# Designing a minibinder against a Xanthomonas pentapeptide repeat protein

The target is a pentapeptide repeat-containing protein from Xanthomonas, or possibly one domain of it: MGEQVIRIQCQDGNVLELPVDVLAKADFTGGNFHRAVFTQENLEESDFSDADLRGSLLDGANLRRGVLKGARLMNALLVNAVMEGCDLRNSSLVGAVLDGADLRNSDLSDADIAFSSLKKADVRGAKFLCKRIESADLQGLVFDEATIFPDGWVPGRGMLE

The starting minibinder is: MNKKKEEYTIEELQEILGPVVEKIDNMSGEELIAFQSSPEMGELRQMGFKTSIEVKDYFHQIQ

Predicted starting complex, target first:
């Protein structure tokens, strides 16, 4: 199969025409995906470094081992997204919903999670070194002894279930 | 807006919440934080929403 265009819907009715044969392992660095619909798409190992993903829908998407370094994910929906092994360093997740997301072994160092929700998200083995963790909803967060939390922050209250 | 969200039809909720979701999807991180204490969010709380997260999530569910 030669070069193809994959069309991705946006919530405002616009269509993104992406010059790729598949979405996995794609170079989307710096791209504009504002309010794009990636629900349940296979984005495994794709590079969204510094991309604009504000308000995007990523529920159930496969982002395993993806790179989202510096990505703008404000107000994005990532419910039940597969994000194992993701690089989320320096990303903005302000107001994002990651309920039930698989974040095992991911790197959230310096990610901003103010007013985000990570209910029942799985952060076993993750570098959960987030900024503004106090305003995030972490009820039922799954973690283990390999999970690294910010200095001076104690896992506990609001995380049981 | 004196009714709870459960008292609206789906079509009414789409009309009320759609513009709100579009607005918050365009915000910077700092603007979104400020929005949580805004009068507009206060009105949404009277409808039964706790945060803009809940507004966005609910709107998505009723599509």
């Amino acid at each position: 199969m030669g070069e193809q265009v994959i069309r991705i819907q946006c919530q405002d009715g616009n269509v993104l025409e992406l010059p790729v044969d598949v979405l996995a392992k794609a170079d989307f660095t710096g791209g504009n995906f504002h309010r794009a619909v990636f629900t349940q798409e296979n984005l495994e190992e794709s590079d969204f470094s510094d991309a604009d993903l504000r308000g995007s829908l990523l529920d159930g998407a496969n982002l395993r081992r993806g790179v989202l370094k510096g990505a703008r994910l404000m107000n994005a929906l990532l419910v039940n997204a597969v994000m194992e092994g993701c690089d989320l360093r320096n990303s903005s997740l302000v107001g994002a919903v990651l309920d039930g997301a698989d974040l095992r072994n991911s790197d959230l160092s310096d990610a901003d999670i103010a007013f985000s929700s990570l209910k029942k998200a799985d952060v076993r083995g993750a570098k959960f070194l987030c900024k503004r963790i106090e305003s995030a909803d972490l009820q039922g967060l799954v973690f283990d002894e390999a999970t690294i939390f910010p200095d001076g922050w104690v896992p506990g209250r609001g995380m049981l279930e | 807006m004196n009714k709870k969200k459960e008292e609206y039809t789906i079509e009414e909720l789409q009309e009320i919440l759609g513009p709100v979701v579009e607005k918050i999807d365009n915000m910077s991180g700092e603007e979104l934080i400020a929005f949580q204490s805004s009068p507009e969010m206060g009105e949404l709380r009277q409808m039964g929403f706790k945060t803009s997260i809940e507004v966005k999530d609910y709107f998505h569910q009723i599509q």

Every structure and every change in binding described here comes from calculation, not experiment.

1. What does D25P do in the binder's first helix? Computed binding goes down sharply. In the starting design, our template for now, D25 forms a salt bridge with the target's R35, hydrogen bonds to N75, rests against G55 and reaches H34 through its backbone. Proline offers no carboxylate and tends to distort helices, and either could be to blame. The mutant cannot be placed reliably on the target, and the swap is dropped.

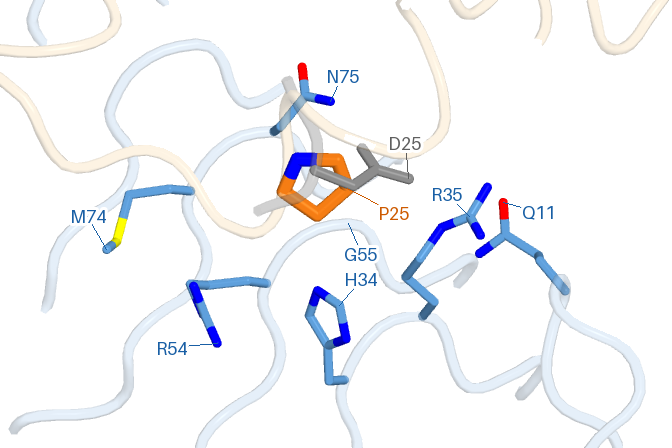
D25P overlaid on the template's pose near target H34, R35, G55 and N75, with the old side chain gray, the new one orange and target residues blue. In every panel, a dashed line is a polar contact in that particular model; the text follows the consensus of the predictions, so the two can differ.

2. How does I53L fare in the fourth helix? It is predicted to be deleterious. I53 sits against the target's G95, V97, F115, S116 and S117. Leucine is just as large and greasy but branches farther from the backbone, so the result suggests a spot that is sensitive to shape. With no trustworthy pose for the mutant, that remains a guess, and I53 stays.

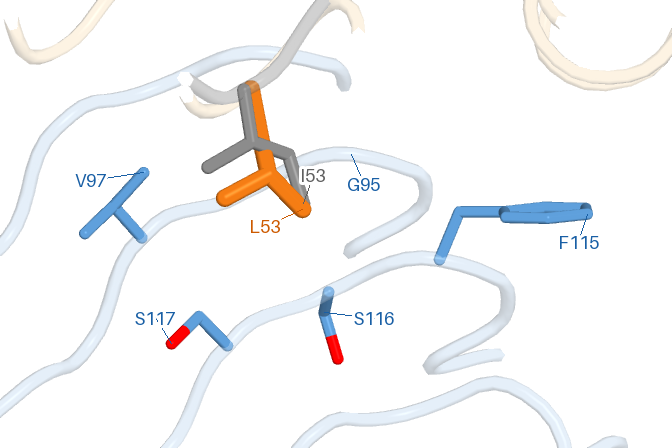
I53L with target G95, V97, F115, S116 and S117.

3. What about a charge at the same position, I53E? The calculation strongly disfavors it. Again the binder finds no convincing pose. Pressing a carboxylate against the target's V97 and F115 would strip away its water with no positive partner to compensate, a plausible reason for the large loss. The template is unchanged.

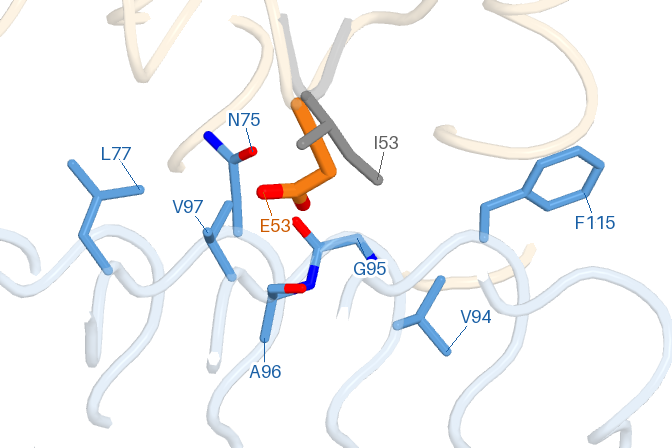
I53E overlaid on the template's pose, near target G95, A96, V97 and F115.

4. How does the second helix respond to Q36E? The swap is computed to be unfavorable. Q36 lies against the target's F115. Glutamate has nearly the same shape, so the likely problem is negative charge beside an aromatic ring, although the mutant's pose is too uncertain to confirm it. Glutamine is retained.

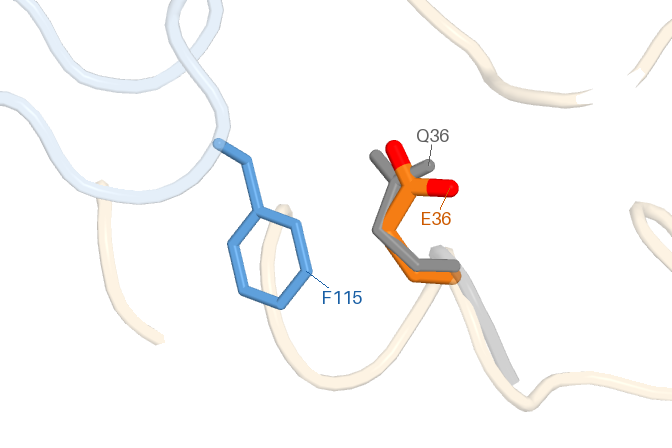
Q36E beside target F115.

5. What happens with D57L, in the fourth helix? Computed binding goes up by a large margin. The binder's D57 has no consistent partner, whereas leucine packs against the target's V97. The gain probably comes from covering a hydrophobic surface, and perhaps from removing a negative charge near the target's D99. Binder K56 loses its packing against target L77, apparently an affordable price. This mutant becomes the template.

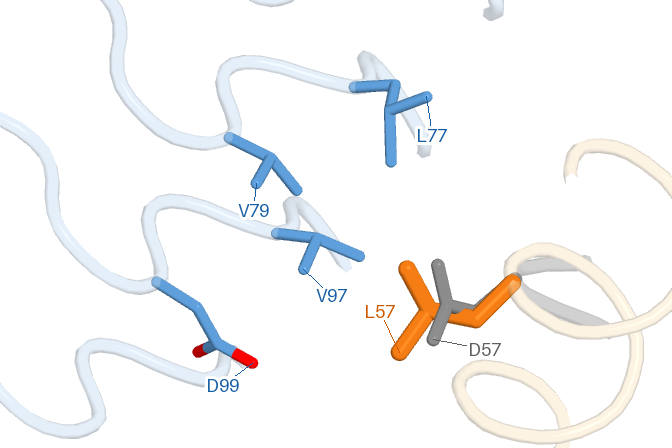
D57L with target L77, V79, V97 and D99.

6. What is the effect of I24Y, in the first helix? It is disfavored by the calculation. Tyrosine leans on the target's N75 just as isoleucine does. Elsewhere, binder L32 picks up the target's M74, while binder H60 loses its hydrogen bond to target D59. The bulky ring may shift how the binder sits, at the expense of that bond. The swap is not kept.

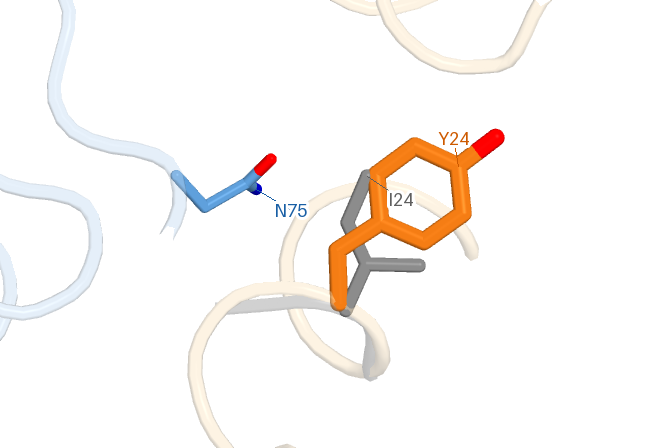
I24Y beside target N75.

7. And I24L at the same site? This one is predicted to be beneficial. Leucine only grazes the target's N75, so the gain does not seem to come from direct packing. Binder L32 again reaches target M74, this time with the H60 hydrogen bond intact. Leucine suits a helix better than isoleucine does, which may help, but the contacts alone do not settle the cause. L24 joins the template.

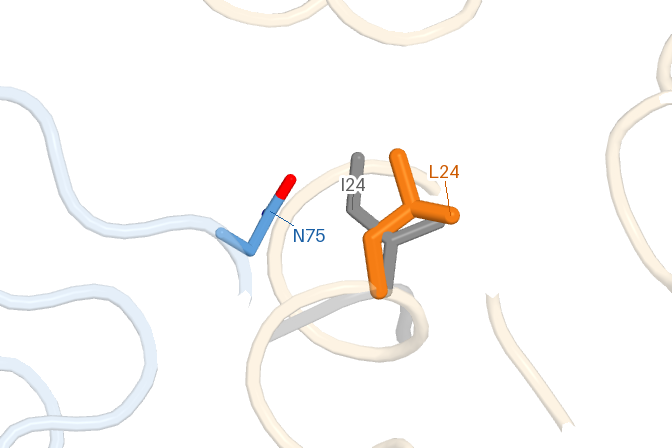
I24L beside target N75.

8. What comes of G29E, in the second helix? The swap is predicted to be neutral. Glycine scarcely meets the target's M74 and V94, while glutamate packs against both and hydrogen bonds to S92. However, it also brings its charge close to the target's D112, and binder I33 loses contact with target V94. The gains and costs may cancel, and the template keeps G29.

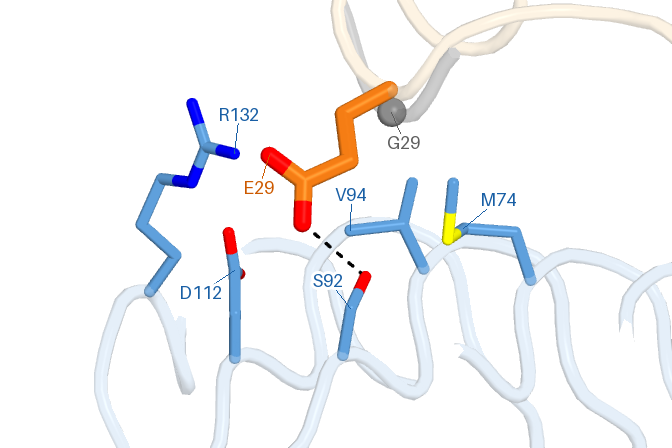
G29E with target M74, S92, V94, D112 and R132.

9. How does K56Y play out in the fourth helix? It is computed to be highly unfavorable. In the template, K56 donates hydrogen bonds to the backbone of the target's G55 and N75. A flexible chain tipped with an ammonium group is well suited to reaching backbone carbonyls, and a rigid ring probably cannot stand in for it. No dependable pose emerges for the mutant, so lysine stays.

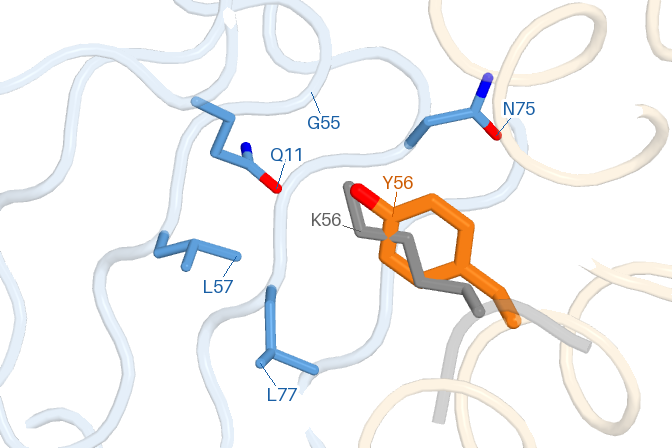
K56Y with target G55, L57, N75 and L77.

10. What does reversing a first-helix charge with E22R do? Computed binding hardly moves. Both glutamate and arginine lie against the target's R35, and neither forms a salt bridge with it. The contact seems to depend little on charge, perhaps because the ends of these long side chains can turn toward water. E22 remains.

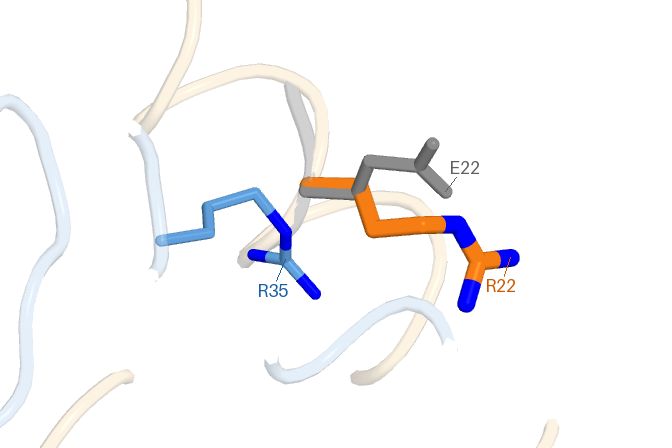
E22R beside target R35.

11. How does I53A compare with the template? The calculation favors it. Isoleucine presses on the target's G95, V97, S116 and S117, whereas alanine only brushes this area. New contacts appear elsewhere: binder I33 meets target R132, and binder E54 forms a salt bridge with target K119, though it also nears the like-charged D137. A small side chain may let the helix settle more comfortably, which would also fit the losses with leucine and glutamate. A53 is carried forward.

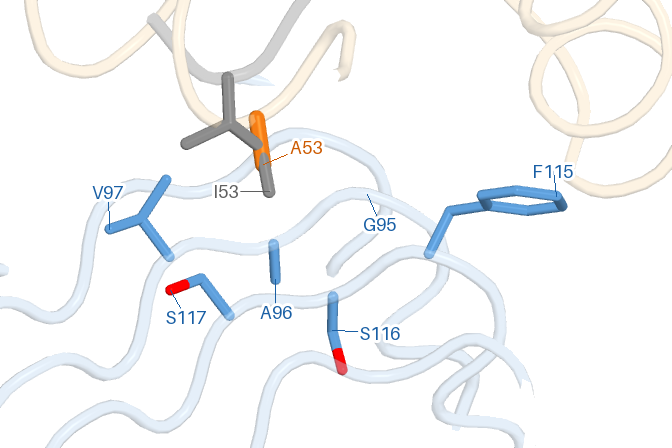
I53A with target G95, A96, V97, F115, S116 and S117.

12. Where does L57Y leave the binder? Predicted binding stays about level. The binder's leucine touches only the target's V97, while tyrosine spreads across L77, V79, V97 and D99. The broader footprint earns nothing, which suggests that either residue already supplies the nonpolar cover that aspartate lacked. The template keeps leucine.

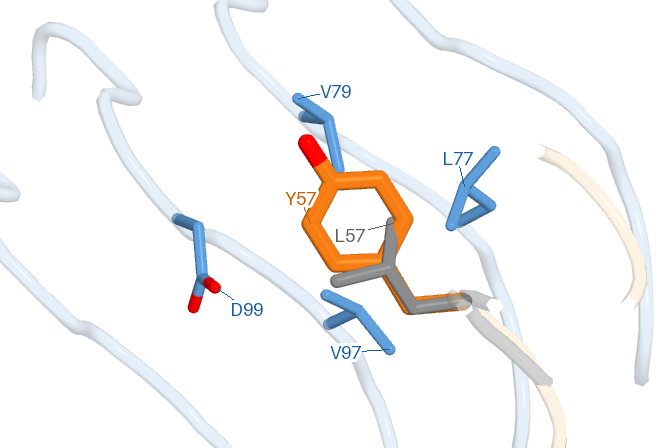
L57Y with target L77, V79, V97 and D99.

13. Does N26D, in the first helix, make a difference? The calculation shows essentially none. Asparagine and aspartate both hydrogen bond to the target's H34 and keep a backbone hydrogen bond with R54. The two have similar shapes and both can accept a hydrogen bond, which seems to be enough here. N26 is left in place.

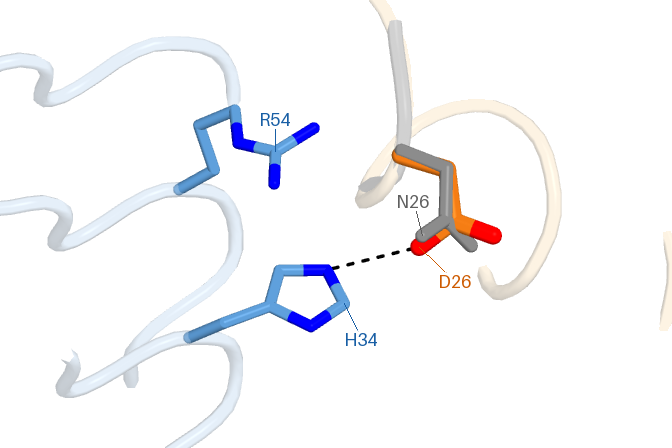
N26D with target H34 and R54.

14. What about the shorter acid in E22D? It is predicted to be neutral. Aspartate forms a salt bridge with the target's R35, where glutamate simply packs. Exposed salt bridges often add little because water competes for both charges, and this reading agrees with the indifference to arginine here. The swap is not adopted.

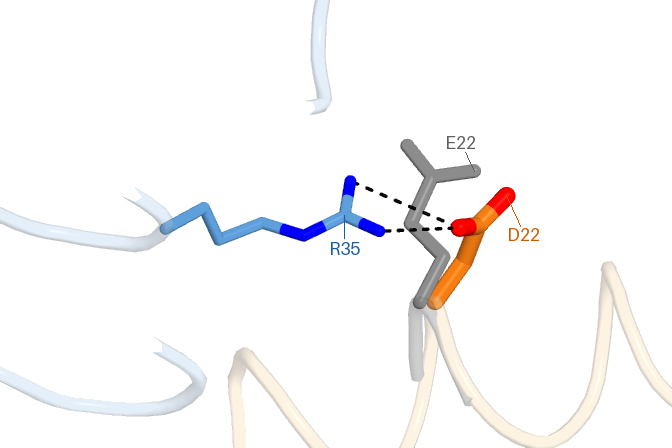
E22D beside target R35.

15. How does I33K fare in the second helix? It is neither favored nor disfavored by the calculation. I33 rests on the target's V94, A114, F115 and R132. Lysine's carbon chain preserves the packing on V94, A114 and F115, and its tip pairs with the target's D112, but it also approaches the positive R132. Attraction and repulsion may offset each other, and I33 stays.

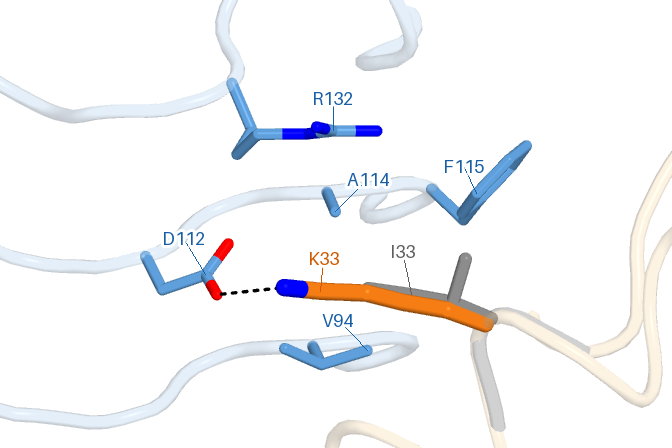
I33K with target V94, D112, A114, F115 and R132.

16. What does one extra methylene do in D25E? Computed binding goes down. Glutamate keeps the salt bridge to the target's R35, the packing on G55 and the backbone bond to H34, but it gives up the hydrogen bond to N75. Binder H60 also loses its bond to target D59, as it did with I24Y. Charge alone is apparently not enough, and aspartate's shorter reach seems to serve R35 and N75 together. D25 is retained.

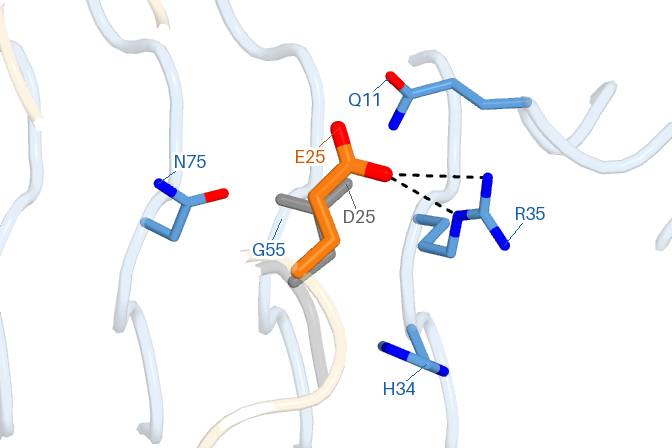
D25E with target H34, R35, G55 and N75.

17. What is the result of I33V? The swap is computed to be neutral. Valine still touches the target's F115 but no longer reaches V94, A114 or R132, and binder E30 ends up near the like-charged target D112. The contacts do not explain why this costs nothing, though F115 is the partner that isoleucine, lysine and valine all share. The template stays as it is.

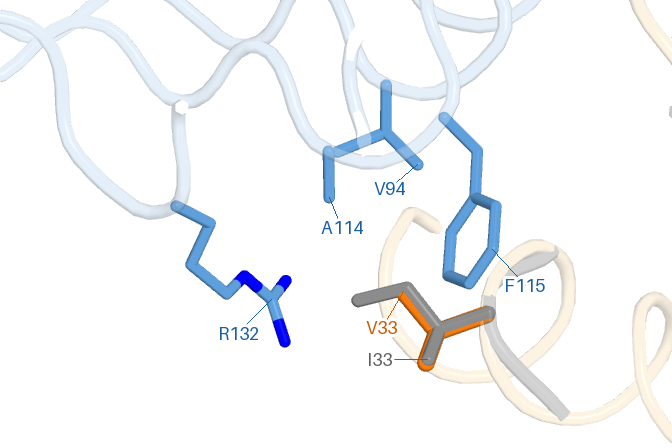
I33V with target V94, A114, F115 and R132.

18. What does a polar side chain do in L24Q? Computed binding is much the same. Like leucine, glutamine only skims the target's N75, while binder L32 trades target M74 for N75. The M74 contact is therefore unlikely to be the whole reason for leucine's earlier gain. Leucine and glutamine are both helix-friendly and less bulky than tyrosine, which may matter more than polarity. L24 stays.

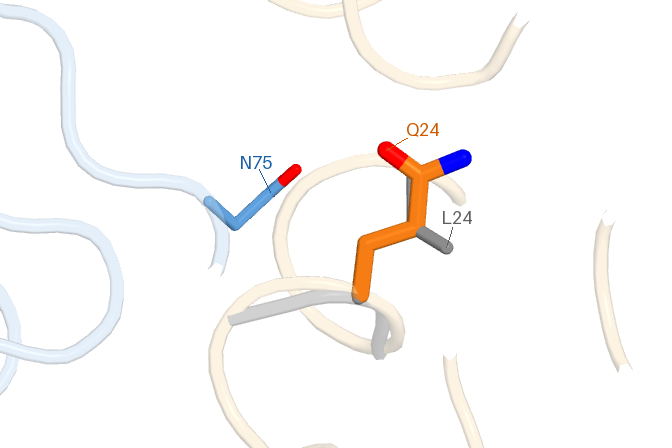
L24Q beside target N75.

The best design overall carries D57L, I24L and I53A. It has a confidently modelled interface and is predicted to bind far better than the starting design.

Its sequence is: MNKKKEEYTIEELQEILGPVVEKLDNMSGEELIAFQSSPEMGELRQMGFKTSAEVKLYFHQIQ

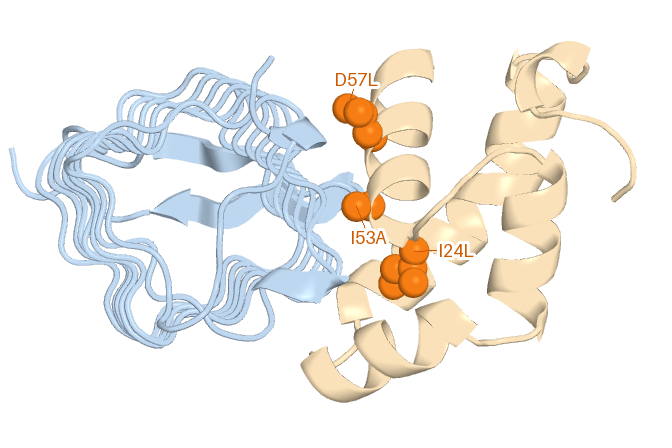
The final complex, with the target pale blue, the binder pale orange and the side chains that differ from the start as orange spheres.

So what does this target want from a binder? The predictions favor precise polar contacts with its loops: aspartate at binder position 25 for target R35 and N75, and lysine at 56 for the backbone of G55 and N75. Binder H60 is never swapped, but its hydrogen bond to target D59 looks worth protecting, since both mutants seen to lose it are disfavored.

Over the target's hydrophobic patch, the calculations favor a sizable, mostly nonpolar residue at binder position 57, leucine or tyrosine, to cover V97. They prefer a small alanine at 53 and an uncharged glutamine at 36 against target F115. Position 24 does best with leucine or glutamine, while 22, 26, 29 and 33 tolerate the alternatives tried, and new contacts there bring no predicted gain.

The predictions argue against acidic side chains at binder positions 36, 53 and 57, leucine at 53, tyrosine at 24 or 56, and proline or the longer glutamate at 25.